Point mutants of a minibinder against bacterial riboflavin synthase

The starting design was a 70-residue, three-helix minibinder against bacterial riboflavin synthase, the enzyme that completes riboflavin biosynthesis. All structures and binding changes described here were computed, not measured experimentally.

Target sequence: MFTGIVQGIRKISAVTDFEGGRRLRIQLEDLAKNLLQGASVAVNGVCLTAIEIEEGWAEFDIIQESLDRSNLGSLKIGDSVDIERASHFGDEVGGHHVTGHVDCTGIIREVRNTPNNRDILVSCGKEWMAYLIPKGWIAIDGISLTVIDVGDNWFSLSLIPETLEQTVLGQKEEGDNVNLEFDHTTKVIVSTVERMLPDIEKQMLLEMKN

Starting binder sequence: DAIQELIDDLERLIKNAEDKELKAVLQMLYGIAVTARDNEGNPEYPQEWQIGEVLARIFKKLRKKVRRLA

Computed backbone of the complex, before any changes:
Amino acid sequence: MFTGIVQGIRKISAVTDFEGGRRLRIQLEDLAKNLLQGASVAVNGVCLTAIEIEEGWAEFDIIQESLDRSNLGSLKIGDSVDIERASHFGDEVGGHHVTGHVDCTGIIREVRNTPNNRDILVSCGKEWMAYLIPKGWIAIDGISLTVIDVGDNWFSLSLIPETLEQTVLGQKEEGDNVNLEFDHTTKVIVSTVERMLPDIEKQMLLEMKN
Amino acid sequence: DAIQELIDDLERLIKNAEDKELKAVLQMLYGIAVTARDNEGNPEYPQEWQIGEVLARIFKKLRKKVRRLA
């Protein structure tokens, strides 16, 4: 399980494409310490399983569906990624509940640097905007962040210096893709309501006719 | 207040619903809405408030649709 508190930025050192997927080698450095085969690691917020681990690096296989939903398919040797190792039982939790199941990508449309912060505006498909409200939570490239403003197909964030130093969002520019994961509990509740909407609507209509 | 309007809708719907599954889902949503109201502005439970506001928005749209259709 993940929290959206990125542990650091690491580099891609090998990319192997194959039918139905892709293999990445990531230079985890100290984050490889005590990492076991089969362990879960979030890479730009995508939950991946470590299949081979050596001192200082690990390899991960990515299935086609994850490549289609995320920016992992566009990674090249030398690119930076956000890394978060899965939480241990009983760990103190910062951020919010992050599953590592990325929903879609967004595009950074605007970047404004201020002396203390970096403000960004991200666009995504209009269908995802139902899960966002001002002051709500979102995970972006695996980073738990609070939403500032919400528009029709965009939302904004303000990134503090620690986030800029510890994550890929300090390096990203206008036009870059980011992985988006919307709040899991909100998705489950909305999905439940949506299944029942016809029944709720019928009940409300009956009440109005009386 | 959007959350209170949601609570009012849910109380009425629960009272009038005869289908057991619909009533159970409405009761679950009611618990979520009350928790959201009780935790408004509480930094330890921002997720509960967020879920309640999303639900309130859904029910507001539904009320508008029902009024147009009635």
């Amino acid at each position: 399980m993940f929290t959206g508190i990125v542990q650091g930025i690491r580099k891609i050192s090998a990319v192997t494409d194959f039918e139905g997927g892709r293999r990445l080698r990531i230079q985890l450095e100290d984050l490889a310490k005590n990492l076991l085969q089969g362990a879960s690691v979030a890479v730009n917020g995508v939950c991946l399983t470590a299949i081979e681990i050596e001192e200082g690096w690990a390899e991960f296989d990515i299935i086609q569906e994850s490549l289609d939903r995320s920016n992992l398919g566009s990674l090249k040797i030398g690119d930076s990624v956000d890394i978060e190792r899965a939480s241990h039982f009983g760990d103190e939790v910062g951020g919010h509940h992050v599953t590592g199941h990325v929903d879609c990508t967004g595009i950074i449309r605007e970047v404004r640097n201020t002396p203390n912060n970096r403000d960004i505006l991200v666009s995504c498909g209009k269908e995802w905007m139902a899960y966002l409200i001002p002051k709500g939570w979102i995970a972006i490239d695996g980073i738990s962040l609070t939403v500032i403003d919400v528009g029709d197909n965009w939302f904004s964030l303000s990134l503090i210096p620690e986030t800029l130093e510890q994550t890929v969002l300090g390096q990203k520019e206008e036009g870059d893709n980011v992985n988006l994961e919307f709040d899991h509990t909100t998705k489950v509740i909305v999905s439940t309501v949506e299944r029942m909407l016809p029944d709720i609507e019928k009940q409300m209509l009956l009440e109005m006719k009386n | 207040d959007a959350i209170q309007e949601l609570i009012d809708d849910l109380e009425r719907l629960i009272k009038n619903a005869e289908d057991k599954e619909l009533k159970a889902v409405l009761q679950m949503l009611y618990g979520i809405a009350v928790t959201a109201r009780d935790n408004e502005g509480n930094p330890e439970y921002p997720q509960e408030w967020q879920i309640g506001e999303v639900l309130a928005r859904i029910f507001k749209k539904l009320r508008k649709k029902v009024r147009r259709l009635a």

Below, positions up to 70 belong to the binder and higher numbers to the target. Binder helix 3 supplied most of the interface. Its early residues met the target's loop and strand from Ile133 to Trp137, while Ile51, Leu55, Ile58, Phe59, Leu62 and Val66 followed a largely nonpolar helical surface from Thr185 to Met208. Helix 2 added hydrophobic packing along that surface, and helix 1 reached target Gln203, Met204 and Glu207.

The first mutant, Leu22Met, altered a helix 2 leucine that rested on target Met196 and Asp199. Predicted binding was unchanged. Methionine kept those partners and reached Ile200, while binder Leu26 lost its contact there, suggesting that packing had merely been redistributed. The starting design remained the current lead.

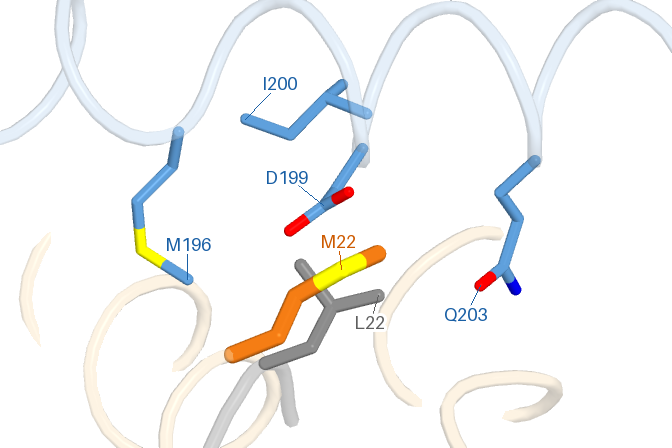
Leu22Met, with the old side chain in gray, the new one in orange, and target Met196, Asp199, Ile200 and Gln203 in blue. These views use one predicted model apiece and draw its polar contacts as dashes; the text goes by what most predictions agree on, which may be fewer bonds.

Gln47Arg replaced a glutamine early in helix 3 that hydrogen-bonded to target Asp183 and Thr185. The modelled interface was about as good as before, and the mutation was not kept. Arginine formed a salt bridge with Asp183, which may only have compensated for the lost hydrogen bonds.

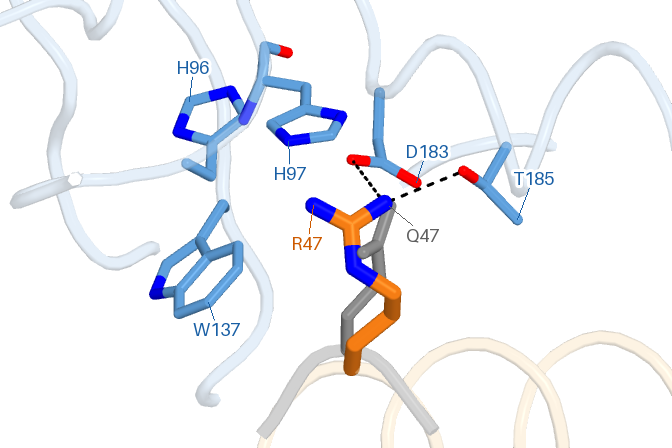
Gln47Arg with target His96, His97, Trp137, Asp183 and Thr185.

In helix 1, Leu13Trp put an aromatic side chain where leucine lay against target Gln203 and Met204. Predicted binding was reduced. Tryptophan still touched Met204 and hydrogen-bonded to Glu207, but it left Gln203, and Glu207 lost its packing with binder Arg12 and its hydrogen bond with Asn16. The large ring probably disturbed its neighbours.

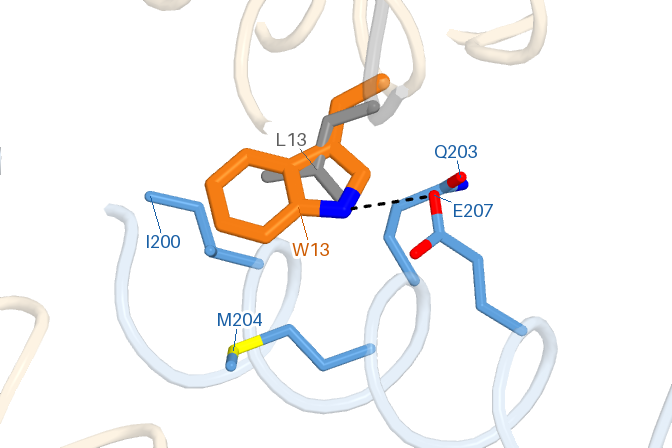
Leu13Trp beside target Ile200, Gln203, Met204 and Glu207.

Asn16Gly removed a helix 1 side chain that touched and hydrogen-bonded to target Glu207. There was no appreciable change in predicted binding, so asparagine stayed. The glycine backbone hydrogen-bonded to Gln203 and binder Asp9 reached Met204, perhaps offsetting the loss of the Glu207 contacts, including the salt bridge from Arg12.

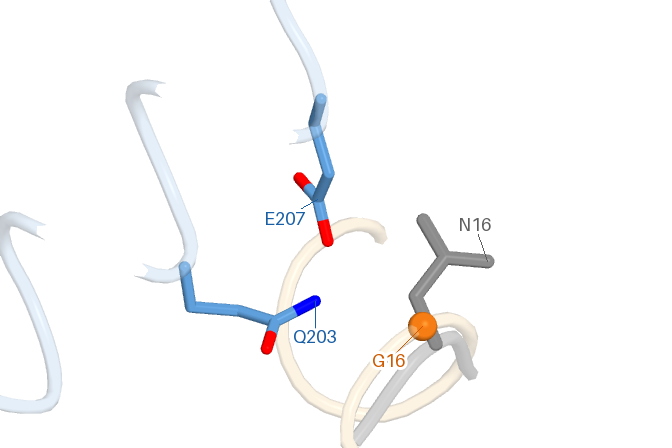
Asn16Gly near target Gln203 and Glu207.

Gln47Glu exchanged the amide that hydrogen-bonded to target Asp183 and Thr185 for a carboxylate of similar size. The modelled interface improved, and this mutant became the current lead. Glutamate sat close to the like charge of Asp183, normally an unfavorable arrangement, so its own contacts did not explain the result. Helix 2 gained packing, Val25 against target Thr192 and Met28 against Ile189, which may have contributed.

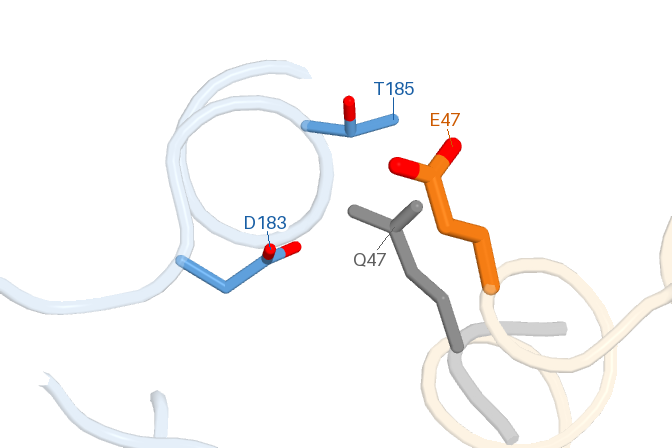
Gln47Glu next to target Asp183 and Thr185.

With Glu47 in place, Leu13Lys changed the leucine lying on target Gln203 and Met204. Predicted binding was greatly reduced. Lysine kept those neighbours, gained a backbone hydrogen bond to Gln203 and formed a salt bridge with Glu207. However, binder Asn16 lost its hydrogen bond, Leu26 left Ile200, and Asp9 came near the like charge of Glu207. The cost of partly burying a charge beside Met204 probably outweighed the new polar contacts.

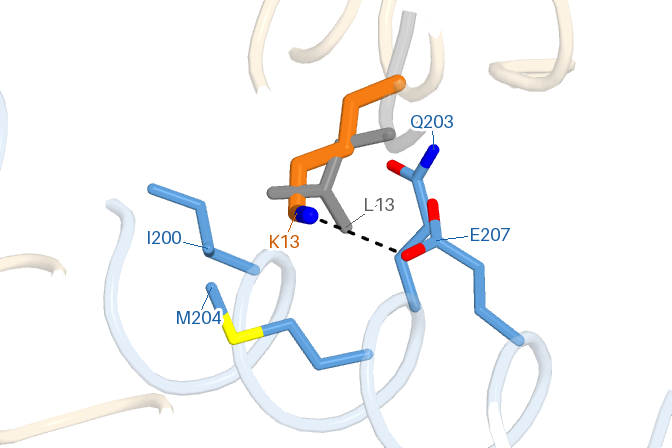
Leu13Lys among target Ile200, Gln203, Met204 and Glu207.

Asn16Thr substituted a small hydroxyl-bearing residue for the asparagine bonded to target Glu207. The modelled interface held steady, and the current lead was retained. Threonine hydrogen-bonded to Gln203 instead. Together with the glycine mutant, this suggested that the bond to Glu207 was replaceable.

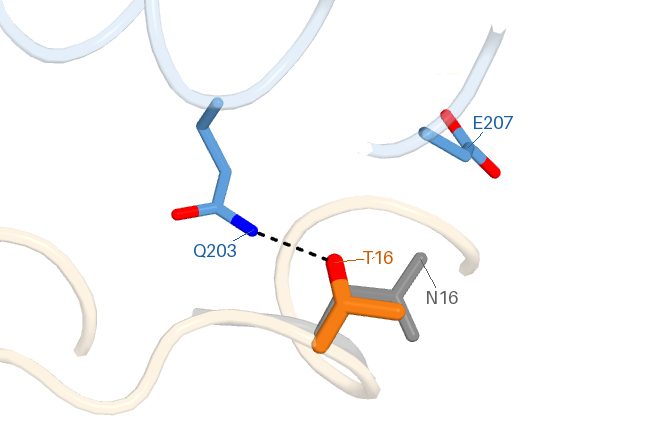
Asn16Thr with target Gln203 and Glu207.

Gln50Asn shortened a helix 3 glutamine that touched target Ile133 and hydrogen-bonded to Thr186 and the backbone of Trp137. The modelled interface deteriorated. Asparagine retained only the Ile133 contact. With one methylene fewer, the same amide apparently could no longer bridge the target's strand and helix.

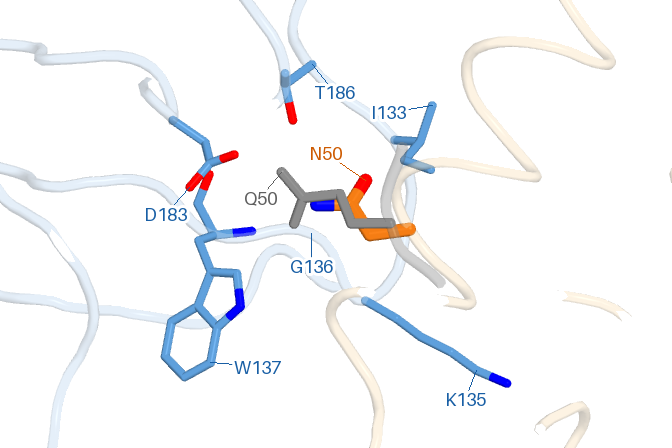
Gln50Asn with target residues including Ile133, Trp137 and Thr186.

At the binder's C-terminus, Ala70Leu enlarged an alanine in contact with target Met208. Predicted binding stayed about the same, and alanine was kept. Leucine spread across Leu205, Met208 and Lys209, but extra packing may be worth little at a chain end, where residues tend to be mobile.

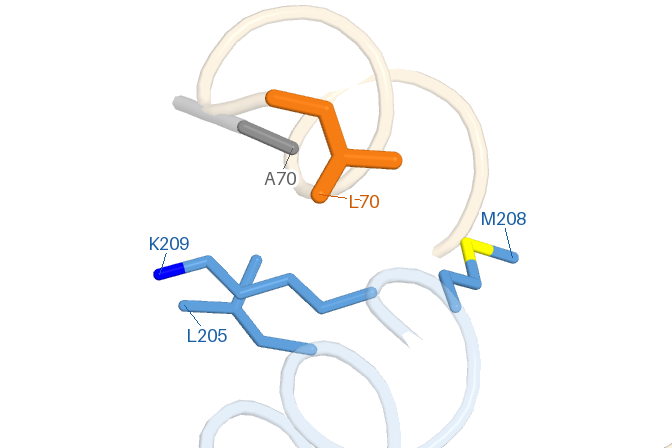
Ala70Leu against target Leu205, Met208 and Lys209.

Gln50Arg placed a longer, positive side chain where glutamine linked target Thr186 to the Trp137 backbone. This reduced predicted binding. Arginine lay along Ile133, Lys135, Gly136 and Trp137 and bonded to the Lys135 backbone, but the original hydrogen bonds were gone, and binder Trp49 and Glu53 came away from Ile133. As with asparagine, losing the glutamine's bridge was the likely cause.

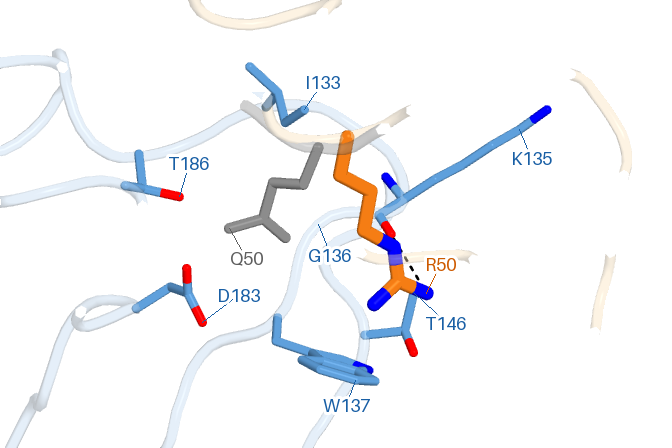
Gln50Arg with target residues including Ile133, Lys135, Gly136, Trp137 and Thr186.

Ala2Pro changed a residue at the start of helix 1 that had no consistent contact with the target. Predicted binding was reduced. Proline made no lasting contact either, and small shifts elsewhere, including binder Met28 leaving target Ile189, offered no clear explanation. An indirect effect through the binder's own helix was possible.

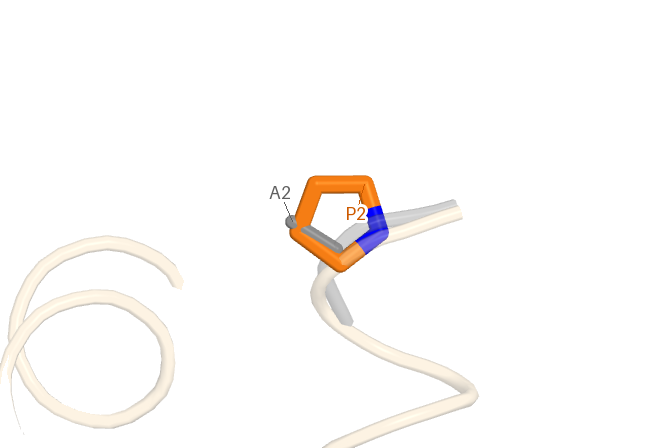
Ala2Pro, with no target residue near enough to be drawn.

Glu53Met replaced a helix 3 glutamate that leaned on target Ile133. Predicted binding was improved, and the mutation joined Gln47Glu in the current lead. Methionine touched the same isoleucine, which gained a contact with binder Arg57 and lost those with Trp49 and Gln50. A flexible nonpolar side chain probably suited this hydrophobic spot better than a carboxylate, which prefers to remain hydrated.

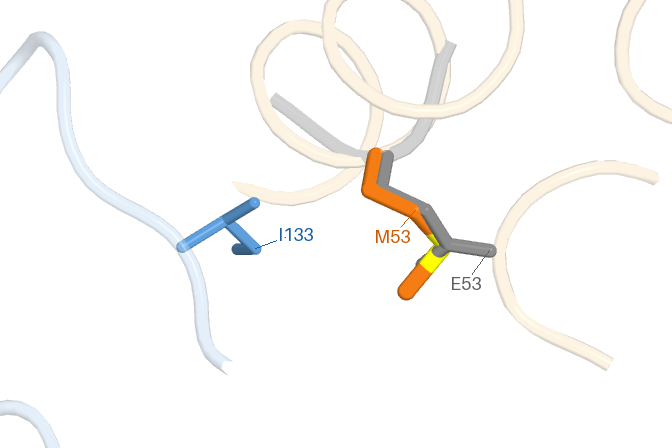
Glu53Met beside target Ile133.

In helix 2, Leu26Glu swapped a leucine resting on target Ile200 for an acidic residue. The modelled interface deteriorated sharply. The binder could no longer be placed reliably on the target, so no new contacts could be assigned. A charge in this nonpolar region plausibly disrupted the interface, the packing of the binder's helices, or both.

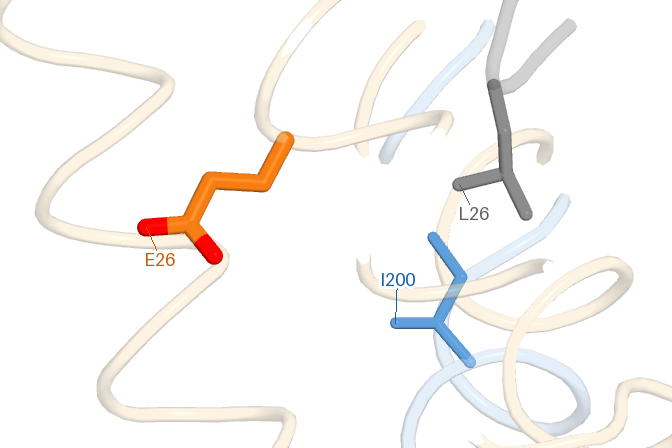
Leu26Glu near target Ile200, with the mutant superimposed on the earlier design's pose.

Leu13Met introduced an unbranched nonpolar side chain where leucine met target Gln203 and Met204. Predicted binding was essentially unchanged, and leucine stayed. Methionine preserved those contacts and extended to Ile200, while binder Phe59 reached Met204. The site seemed to accept an uncharged, hydrophobic residue of roughly leucine's size.

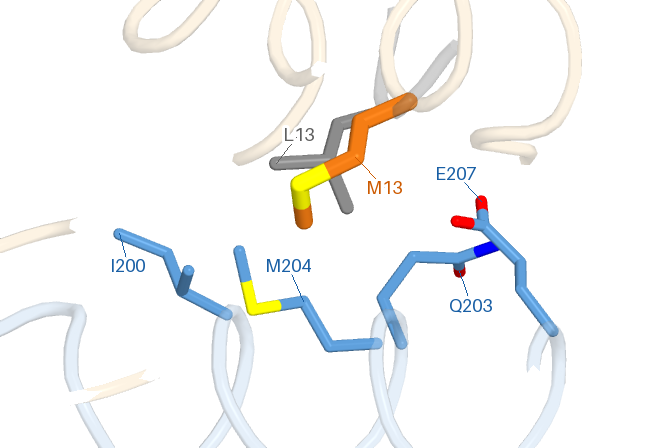
Leu13Met with target Ile200, Gln203, Met204 and Glu207.

Leu13Lys was then made in the current lead carrying Met53, where the leucine still touched target Gln203 and Met204. The modelled interface deteriorated, though less severely than in the earlier background. Lysine contacted Ile200, Gln203 and Met204 and again paired with Glu207, while binder Met28 lost Ile189. Here too, the salt bridge apparently did not repay the cost of a charge in a nonpolar site.

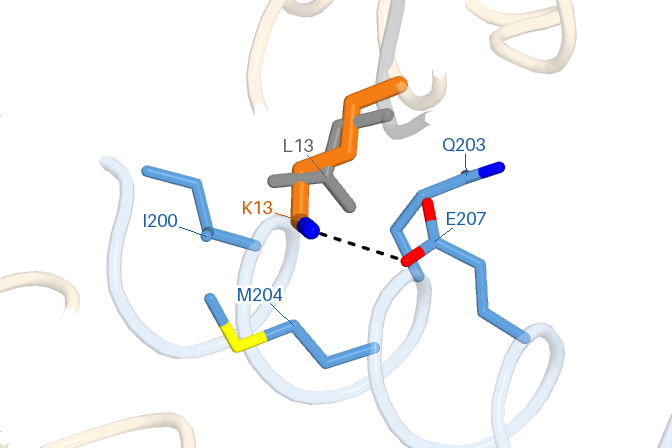
Leu13Lys shown with target Ile200, Gln203, Met204 and Glu207.

Pro46His altered a proline at the beginning of helix 3 that only grazed target Trp137. The modelled interface improved, making this mutant the current lead. Histidine packed against Trp137 and hydrogen-bonded to the backbone of Lys135. Nearby, binder Glu47 gained packing with Asp183, as did Gln50 with Ile133 and Gly136, although Val54 and Arg57 lost some of theirs. The imidazole ring, which unlike proline can donate a hydrogen bond, probably helped anchor this end of the helix to the target's strand.

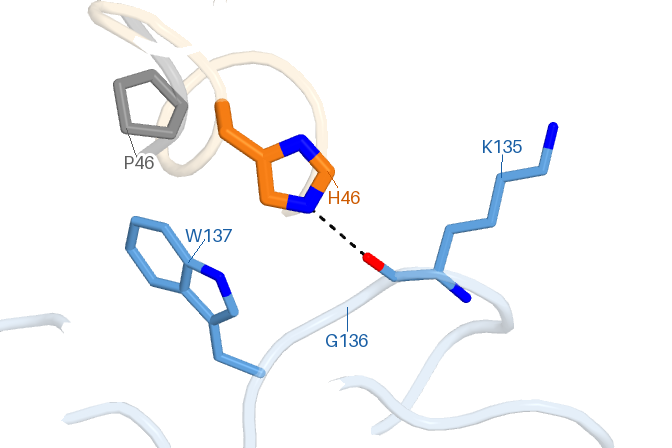
Pro46His alongside target Lys135, Gly136 and Trp137.

Further along helix 3, Arg63Tyr replaced an arginine that lay against target Met204. Predicted binding showed no real change, and the mutation was not carried forward. Tyrosine covered Met204 and Met208 and hydrogen-bonded to Glu207. Meanwhile, binder Asn16 lost its bond to Glu207, and Leu26 and Leu62 drew away from Ile200, so gains and losses may have cancelled.

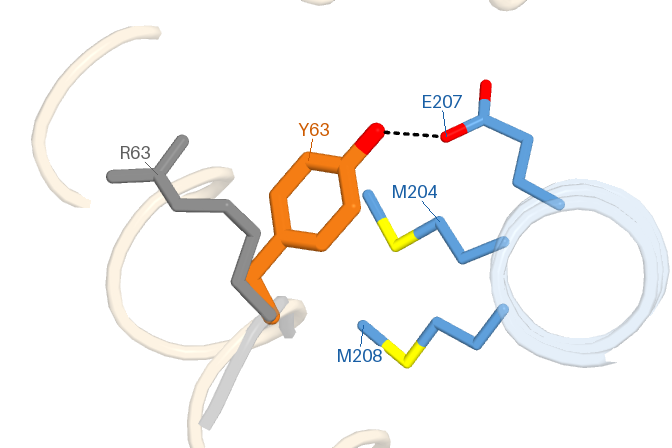
Arg63Tyr with target Met204, Glu207 and Met208.

Ala70Leu was repeated with His46 present, the terminal alanine still touching target Met208. The modelled interface was neither better nor worse, and alanine remained. Leucine again reached Leu205, Met208 and Lys209, while binder Arg12 lost its salt bridge to Glu207. In both backgrounds, extra bulk at the terminus appeared to add little.

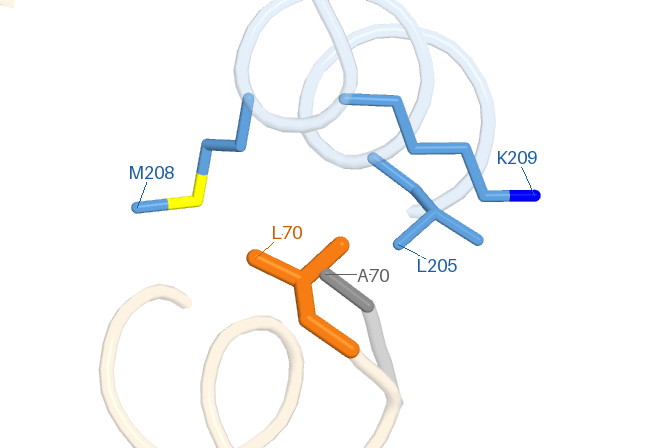
Ala70Leu near target Leu205, Met208 and Lys209.

The best design overall was Pro46His + Gln47Glu + Glu53Met. Its predicted binding was greatly improved over the start, and its interface was modelled with confidence. In this complex, Glu47 touched target Trp137 and hydrogen-bonded to Thr185 while remaining close to Asp183, and binder Glu21 formed a salt bridge with target Arg195.

Final binder sequence: DAIQELIDDLERLIKNAEDKELKAVLQMLYGIAVTARDNEGNPEYHEEWQIGMVLARIFKKLRKKVRRLA

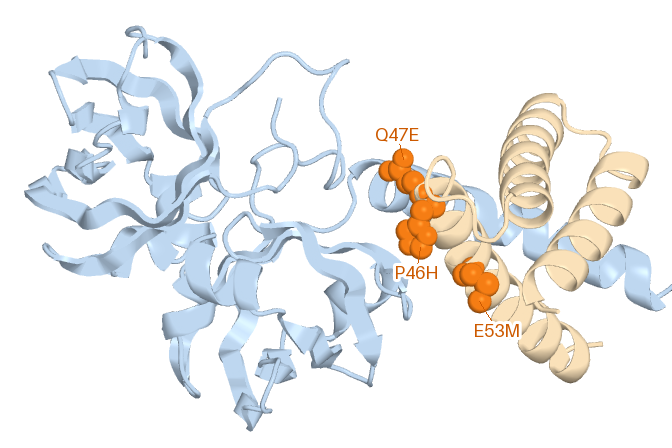
The whole final complex, with the target in pale blue, the binder in pale orange and the side chains that differ from the start as orange spheres.

Taken together, the predictions favored a binder with a nonpolar face along the target's helical surface from Ile189 to Met208. Position 13 did best with leucine or methionine, and position 26 with leucine rather than a charge opposite Ile200. Leu29, Ile32, Ile51, Leu55, Ile58, Phe59, Leu62 and Val66 also formed this face, although they were not varied. At the target's loop and strand, the predictions favored histidine at 46 to bond with the Lys135 backbone, glutamine at 50 to bridge Trp137 and Thr186, and nonpolar methionine at 53 against Ile133. Glutamate was preferred at 47, for unclear reasons, while positions 16, 22, 63 and 70 tolerated the substitutions tried without benefit. The changes predicted to be worth avoiding were lysine or a bulky ring at 13, an acidic residue at 26, proline at 2, and replacements at 50 that gave up the glutamine's hydrogen bonds.